Antibody substitutions against a Paenibacillus ESAT-6-like protein

A glutamate flanked by acids, lysines and glutamines marks the helical site on this target, an ESAT-6-like protein from Paenibacillus. The binder is an antibody Fv. All structures and outcomes here are computed predictions, untested by experiment.

Target sequence: MELMAMNLSVSYESLNTKSSEMTKHKDSFDTLIVQAKNTINGLTEAWQSDAQVQYKQRFDELQPTFEKFSQMLDEYAKFLKTSSEHYKSADEAVKRAAQGF

Starting antibody: VH: EVQLQESGPSLVKPSQTLSLTCSVTGDSVSSDRWSWIRKFPGNKLEYMGYISLFGFTEYHPSLKSRISITRDTSKNQYYLQLNSVTTEDTATYYCASNGLEVWGAGTTVTVSS VL: DIVLTQSPATLSVTPGDSVSLSCRASQSVLYKLHWYQQKSHESPRLLIKYATTRASGIPSRFSGSGSGTDFTLSINSVETEDFGMYFCQQSKSWPETFGGGTKLEIK

The two are predicted to dock like this:
Amino acid sequence: MELMAMNLSVSYESLNTKSSEMTKHKDSFDTLIVQAKNTINGLTEAWQSDAQVQYKQRFDELQPTFEKFSQMLDEYAKFLKTSSEHYKSADEAVKRAAQGF
Amino acid sequence: EVQLQESGPSLVKPSQTLSLTCSVTGDSVSSDRWSWIRKFPGNKLEYMGYISLFGFTEYHPSLKSRISITRDTSKNQYYLQLNSVTTEDTATYYCASNGLEVWGAGTTVTVSS
Amino acid sequence: DIVLTQSPATLSVTPGDSVSLSCRASQSVLYKLHWYQQKSHESPRLLIKYATTRASGIPSRFSGSGSGTDFTLSINSVETEDFGMYFCQQSKSWPETFGGGTKLEIK
Repeated sequence: MELMAMNLSVSYESLNTKSSEMTKHKDSFDTLIVQAKNTINGLTEAWQSDAQVQYKQRFDELQPTFEKFSQMLDEYAKFLKTSSEHYKSADEAVKRAAQGF
Repeated sequence: EVQLQESGPSLVKPSQTLSLTCSVTGDSVSSDRWSWIRKFPGNKLEYMGYISLFGFTEYHPSLKSRISITRDTSKNQYYLQLNSVTTEDTATYYCASNGLEVWGAGTTVTVSS
Repeated sequence: DIVLTQSPATLSVTPGDSVSLSCRASQSVLYKLHWYQQKSHESPRLLIKYATTRASGIPSRFSGSGSGTDFTLSINSVETEDFGMYFCQQSKSWPETFGGGTKLEIK
């Protein structure tokens, strides 16, 4: 029990904080994509060139890729959250066992 | 082409466990996110939860104490288990692909005595 | 939870009319708003993803617009096969939620 406590550089509170940070990164990415899409759409309305239309089409075709990346960030945040809850539960079980001996 | 098909009982008694299977063809259950959705009488839809390609699950908060979503890669299936059902769980249950782009045909489950 | 409010609840039209269906979110969902059609005894069918992108195989008479909290599904020249229920759905925040639906029916 005491030797296992030596690995305290990773705490459930630290994992929870990193989870929140990753969620913020996911939200920033999603917002950036909206902003880029709006900029490109504004150009197409003001500038009718064949090259601009093709770049917009290529950007729109990347939408599934952007969503898979956003999902990965979200799932990583949830992995950190779940891991935090697991370590918290295990730490509480050890404390209960020590008290009831 | 991805196709999904639900299977399981159409009638379940209160307090029992509802178990449904989704059979997937045209893609692997380990390669994407897969979801369970239900539609209540009165046209209310609820996103019950999903299992990710990494095997992580996320559940609707109102169901978290009694829901489980699992998968079997060898059968290319994933499963819904809903414990301690009540008449309020009467609904049509759908499995769906990532982004809810492809839906199964749906299976109607009635919870009654 | 993000609440999606669809209006009107019922829309009675004649084939050939053009219509707009509204979906309003209780907080911003950015562009992560999707539209589904469900006909009687059928599964939902994805029409529009990410506010404006038609899903594969969806006729061009369907279009979506909006971002943030206000979204519109437009159907130009309604056809007889278009009657049924329409739902919006957000994928911005968990739990992902659906609107209450708009019934499009023949006048």

Numbering runs sequentially along each chain, and residues without a heavy-chain or light-chain label belong to the target. The glutamate is Glu67, which initially meets light-chain Lys32 and Tyr50, while the heavy chain lies along Lys68 to Lys78.

Round 1 makes light-chain Trp94Phe, where the tryptophan only grazes Lys78. The substitution seems to enhance predicted affinity and is carried forward. The phenylalanine is equally peripheral, but light-chain Tyr31 now rests against Ile33, so the smaller ring may let nearby loops settle.

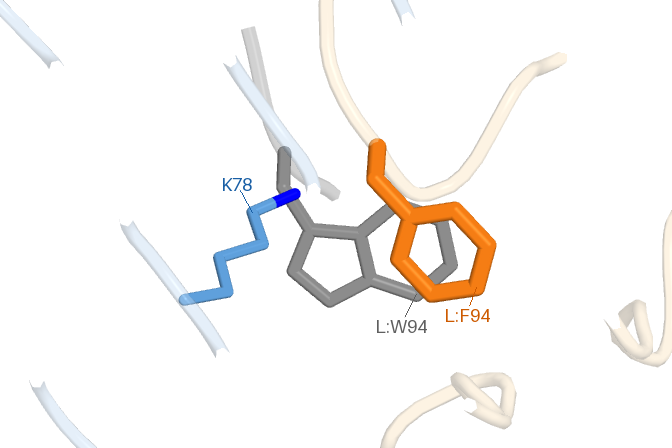
Light-chain Trp94Phe near Lys78, with the old side chain gray, the new one orange and the target blue. These views use one predicted model apiece and draw its polar contacts as dashes; the discussion ignores those that don't recur across predictions.

Round 2 tries heavy-chain Tyr50Asp, at a tyrosine with no lasting target contact. I'd call it a heavy loser for predicted binding, and it is dropped. The antibody can no longer be placed reliably, perhaps because the ring supports the binding loops in a way a small acid cannot.

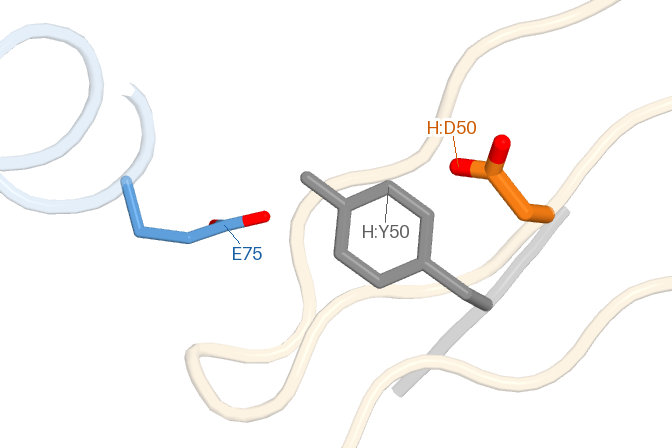
Heavy-chain Tyr50Asp with target Glu75.

Round 3 combines heavy-chain Glu58Asp with light-chain Leu30His. The glutamate lies against Lys78 and pairs with its charge, close to the acidic Asp74; the leucine touches Asp30 and Val34. The predicted effect on affinity is detrimental, and neither is kept. The aspartate retains the salt bridge without the packing, the histidine touches only Val34, and light-chain Lys32 loses its hydrogen bond to Ser70. Either substitution could be responsible.

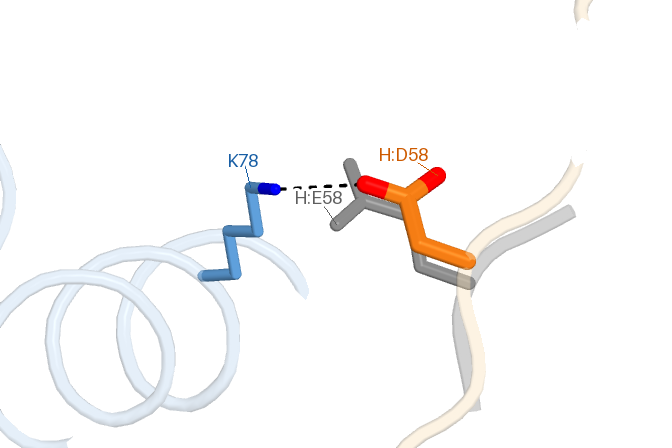
Heavy-chain Glu58Asp with target Lys78.

Round 4 makes heavy-chain Asp32Gly, where the aspartate forms a salt bridge with Lys68. One would expect this variant to bind more weakly than the best design so far, so the aspartate stays. Glycine makes no stable contact. The backbone of heavy-chain Ser31 picks up Lys68 and heavy-chain Arg33 pairs with Asp74, apparently without making up the loss.

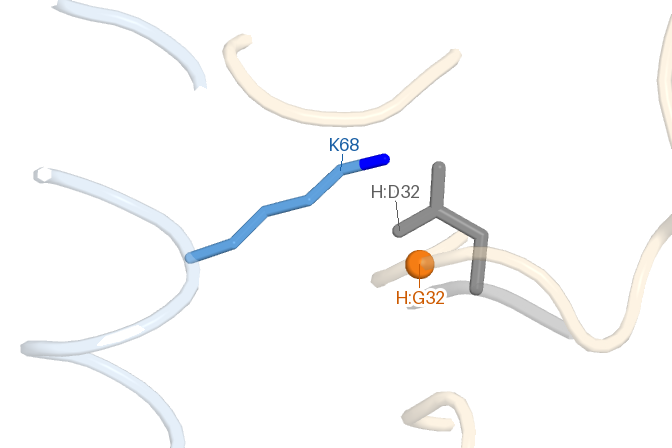
Heavy-chain Asp32Gly with target Lys68.

Round 5 tries heavy-chain Ser30Thr, at a serine that does not engage the target. It seems to leave predicted affinity intact and is not adopted. The threonine also stays clear, which probably explains the indifference.

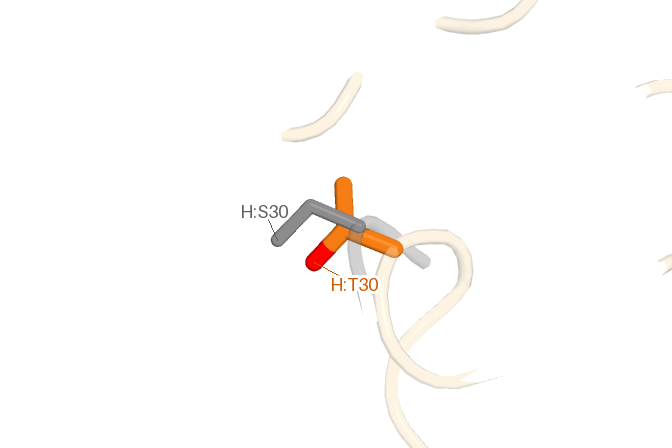
Heavy-chain Ser30Thr, with no target residue near enough to draw.

Round 6 makes light-chain Ser91Lys, where the serine just brushes Glu67. I'd call it a loser for predicted binding, and it is set aside. The lysine also only brushes Glu67, so it may add bulk and charge without the reward of a salt bridge.

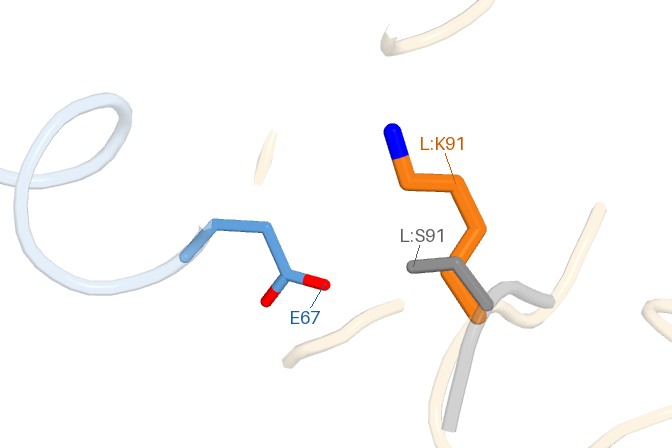
Light-chain Ser91Lys with target Glu67.

Round 7 combines light-chain Tyr50Arg and Thr52Asp. The tyrosine lies against Gln63 and Glu67, while the threonine has no regular partner. The predicted effect on affinity is beneficial, and both enter the best design so far. The arginine covers the same residues, and the aspartate forms a salt bridge with Lys37. That charge pair is a plausible cause, though this round alone cannot separate the substitutions.

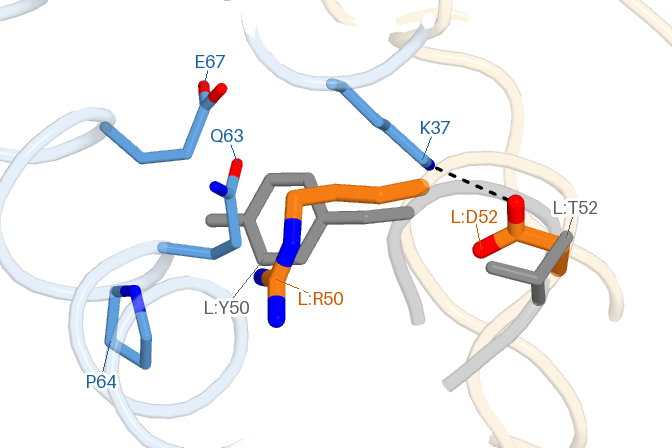
Light-chain Tyr50Arg and Thr52Asp with target Lys37, Gln63, Pro64 and Glu67.

Round 8 tries light-chain Lys32Tyr. The lysine bridges Asp30 and Glu67 and hydrogen-bonds to Ser70, near the like charge of Lys26. One would expect the variant to bind more weakly, and the lysine is retained. The tyrosine leans on Asp30 and hydrogen-bonds to it, but a neutral ring is probably a poor replacement for a cation between two acids.

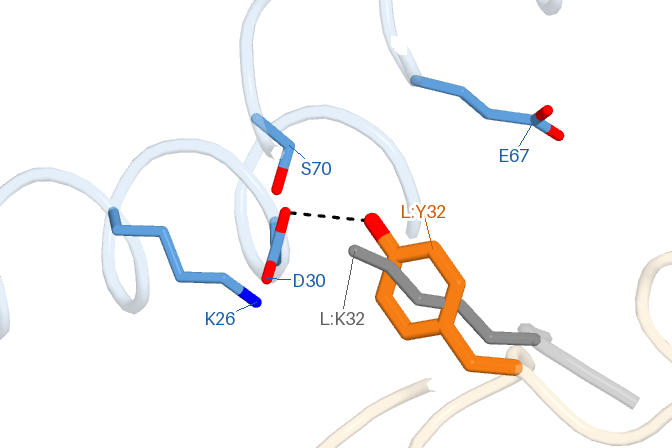
Light-chain Lys32Tyr with target Lys26, Asp30, Glu67 and Ser70.

Round 9 makes heavy-chain Phe54Ser, where the ring scarcely reaches Glu75. It seems to leave modelled affinity about the same and is not taken up. The serine hydrogen-bonds to Glu75, a bond that may do little more than replace one to water.

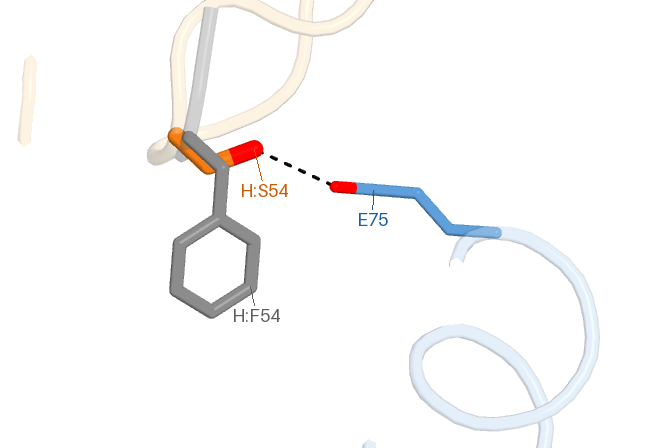
Heavy-chain Phe54Ser with target Glu75.

Round 10 tries light-chain Arg50Lys, at the arginine lying over Gln63 and Glu67. I'd call it a loser for predicted binding by a wide margin, and it is discarded. The lysine gains a salt bridge with Glu67 but gives up the packing, and light-chain Leu30 leaves Asp30. This patch appears to value a broad, flat side chain above a charge pair.

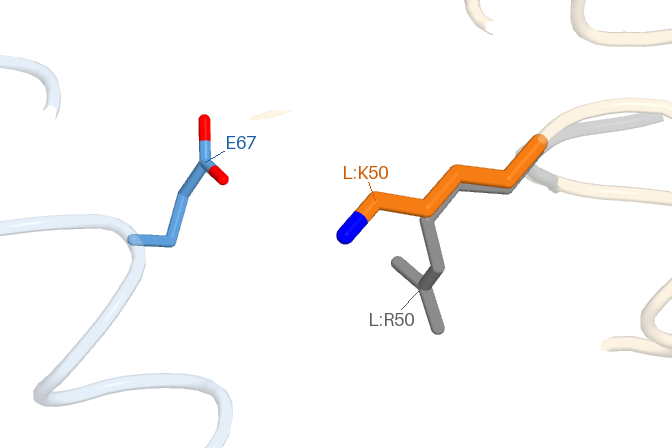
Light-chain Arg50Lys with target Glu67, the old binder superimposed on the new pose.

Round 11 makes light-chain Arg50Tyr, returning the starting residue to the same contact with Gln63 and Glu67. The predicted effect on affinity is beneficial, and this becomes the best design so far. The ring covers Pro64 as well, consistent with a preference for flat surfaces. Light-chain Tyr31 now packs against Asn38, light-chain Lys32 against Glu67, and light-chain Asp52 hydrogen-bonds to Asn41. Because only light-chain Thr52Asp separates this design from that of round 1, the aspartate can now take credit for the gain.

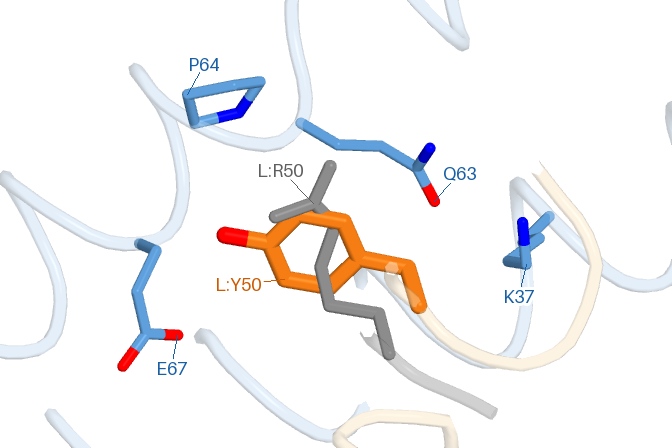
Light-chain Arg50Tyr with target Lys37, Gln63, Pro64 and Glu67.

Round 12 combines heavy-chain Arg33Leu with light-chain Tyr50Gln. The arginine rests on Gln71, and the tyrosine on Gln63, Pro64 and Glu67. One would expect this variant to bind far more weakly, and both are rejected. No dependable bound arrangement emerges. Losing a flat side chain from each chain may be the cause, but their shares are unknown.

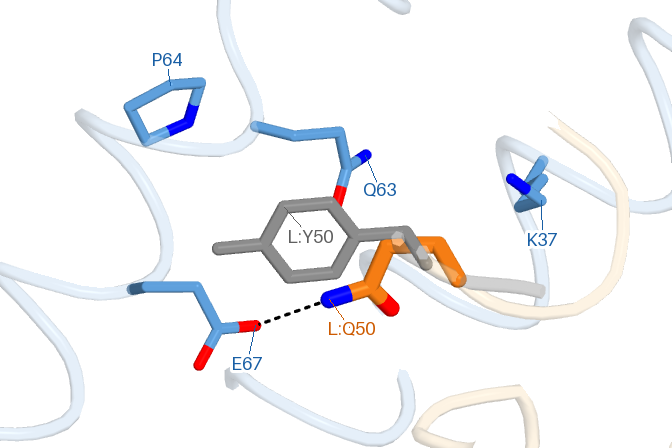
Light-chain Tyr50Gln with target Lys37, Gln63, Pro64 and Glu67.

Round 13 tries light-chain Thr53Gly, where the threonine touches Asp60 and hydrogen-bonds to Gln63. It seems to diminish predicted affinity and is not kept. Glycine hardly reaches Asp60, and a new salt bridge from light-chain Asp52 to Lys56 apparently cannot replace the threonine's contacts.

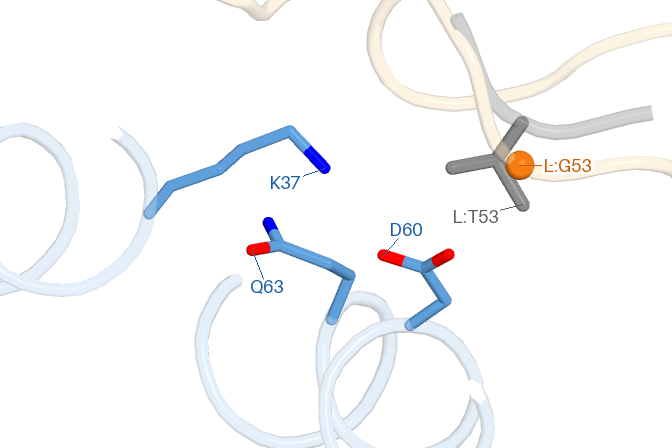
Light-chain Thr53Gly with target Lys37, Asp60 and Gln63.

Round 14 makes light-chain Lys32Ser, at the lysine that joins Asp30, Glu67 and Ser70. I'd call it a loser for computed binding, and the lysine stays. The serine holds no target contact, and light-chain Tyr50 slips off Pro64. As with tyrosine here, losing the salt bridges probably costs more than any relief from Lys26.

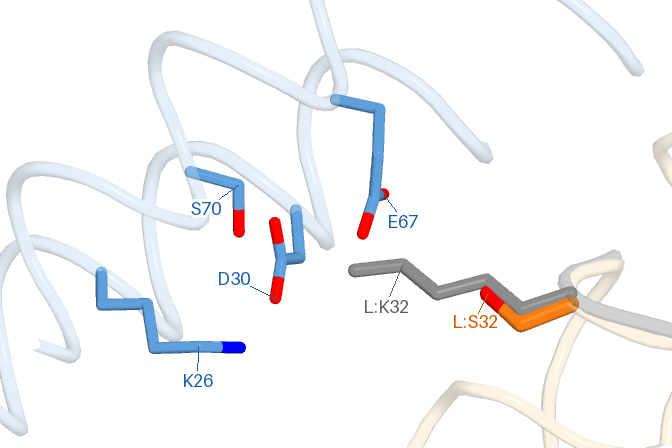
Light-chain Lys32Ser with target Lys26, Asp30, Glu67 and Ser70.

Round 15 combines heavy-chain Ser52Asn with light-chain Tyr31Asp. The serine hydrogen-bonds to Glu75; the tyrosine spans Val34, Lys37 and Asn38, hydrogen-bonding to the asparagine. The predicted effect on affinity is detrimental, and neither goes forward. The new asparagine keeps the bond to Glu75 and adds packing, while the aspartate keeps Val34 and pairs with Lys37 but loses Asn38. Light-chain Lys32 and Tyr50 also lose some packing. The missing ring may be to blame, though neither substitution is tested alone.

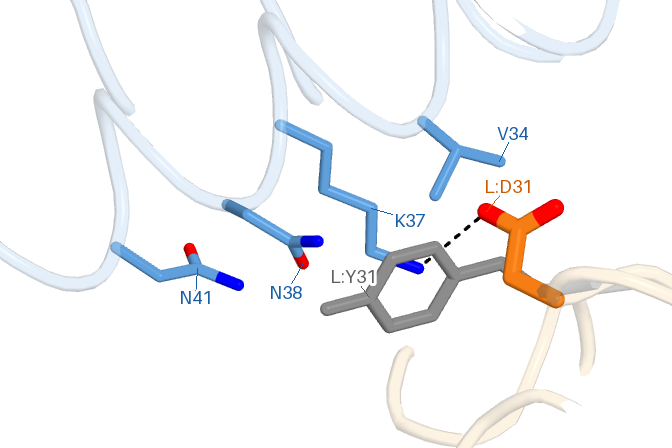
Light-chain Tyr31Asp with target Val34, Lys37, Asn38 and Asn41.

Round 16 tries heavy-chain Arg33Lys, at the arginine resting on Gln71. One would expect the variant to bind far more weakly than the best design so far, so the arginine remains. The lysine only skims Gln71, and the light chain loses packing against Glu67 and Pro64. Since the charge is unchanged, arginine's reach and flat guanidinium group are likely what matter.

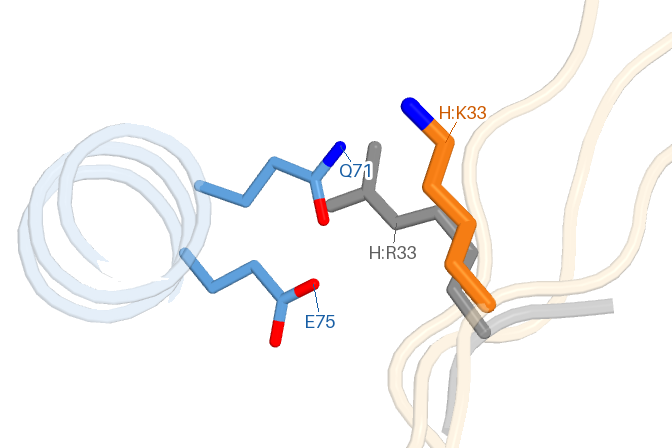
Heavy-chain Arg33Lys with target Gln71 and Glu75.

The best design overall comes from round 11 and carries light-chain Trp94Phe and Thr52Asp. It is predicted to bind far better than the starting antibody, with a confidently modelled interface.

Final antibody: VH: EVQLQESGPSLVKPSQTLSLTCSVTGDSVSSDRWSWIRKFPGNKLEYMGYISLFGFTEYHPSLKSRISITRDTSKNQYYLQLNSVTTEDTATYYCASNGLEVWGAGTTVTVSS VL: DIVLTQSPATLSVTPGDSVSLSCRASQSVLYKLHWYQQKSHESPRLLIKYADTRASGIPSRFSGSGSGTDFTLSINSVETEDFGMYFCQQSKSFPETFGGGTKLEIK

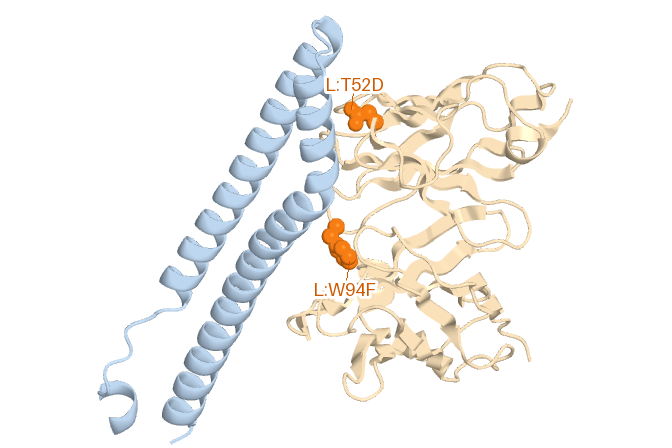
The whole final complex, with the target pale blue, the antibody pale orange and the side chains changed from the start as orange spheres.

On the light chain, the predictions favor a lysine at position 32 between Asp30 and Glu67, a tyrosine at 50 across Gln63, Pro64 and Glu67, an aspartate at 52 facing Lys37 and Asn41, and a threonine at 53 beside Asp60 and Gln63. They also prefer phenylalanine to tryptophan at 94. On the heavy chain, they favor an acid at 32 for Lys68, an arginine at 33 against Gln71, and tyrosine over aspartate at 50. Light-chain Leu30 and Tyr31 near Val34, and heavy-chain Ser52 and Glu58 facing Glu75 and Lys78, look worth keeping, though the evidence comes only from paired substitutions.

The predictions argue against reducing contact residues to glycine, removing the cation between the target's acids, treating lysine as equivalent to arginine, or trading broad packing for a lone salt bridge.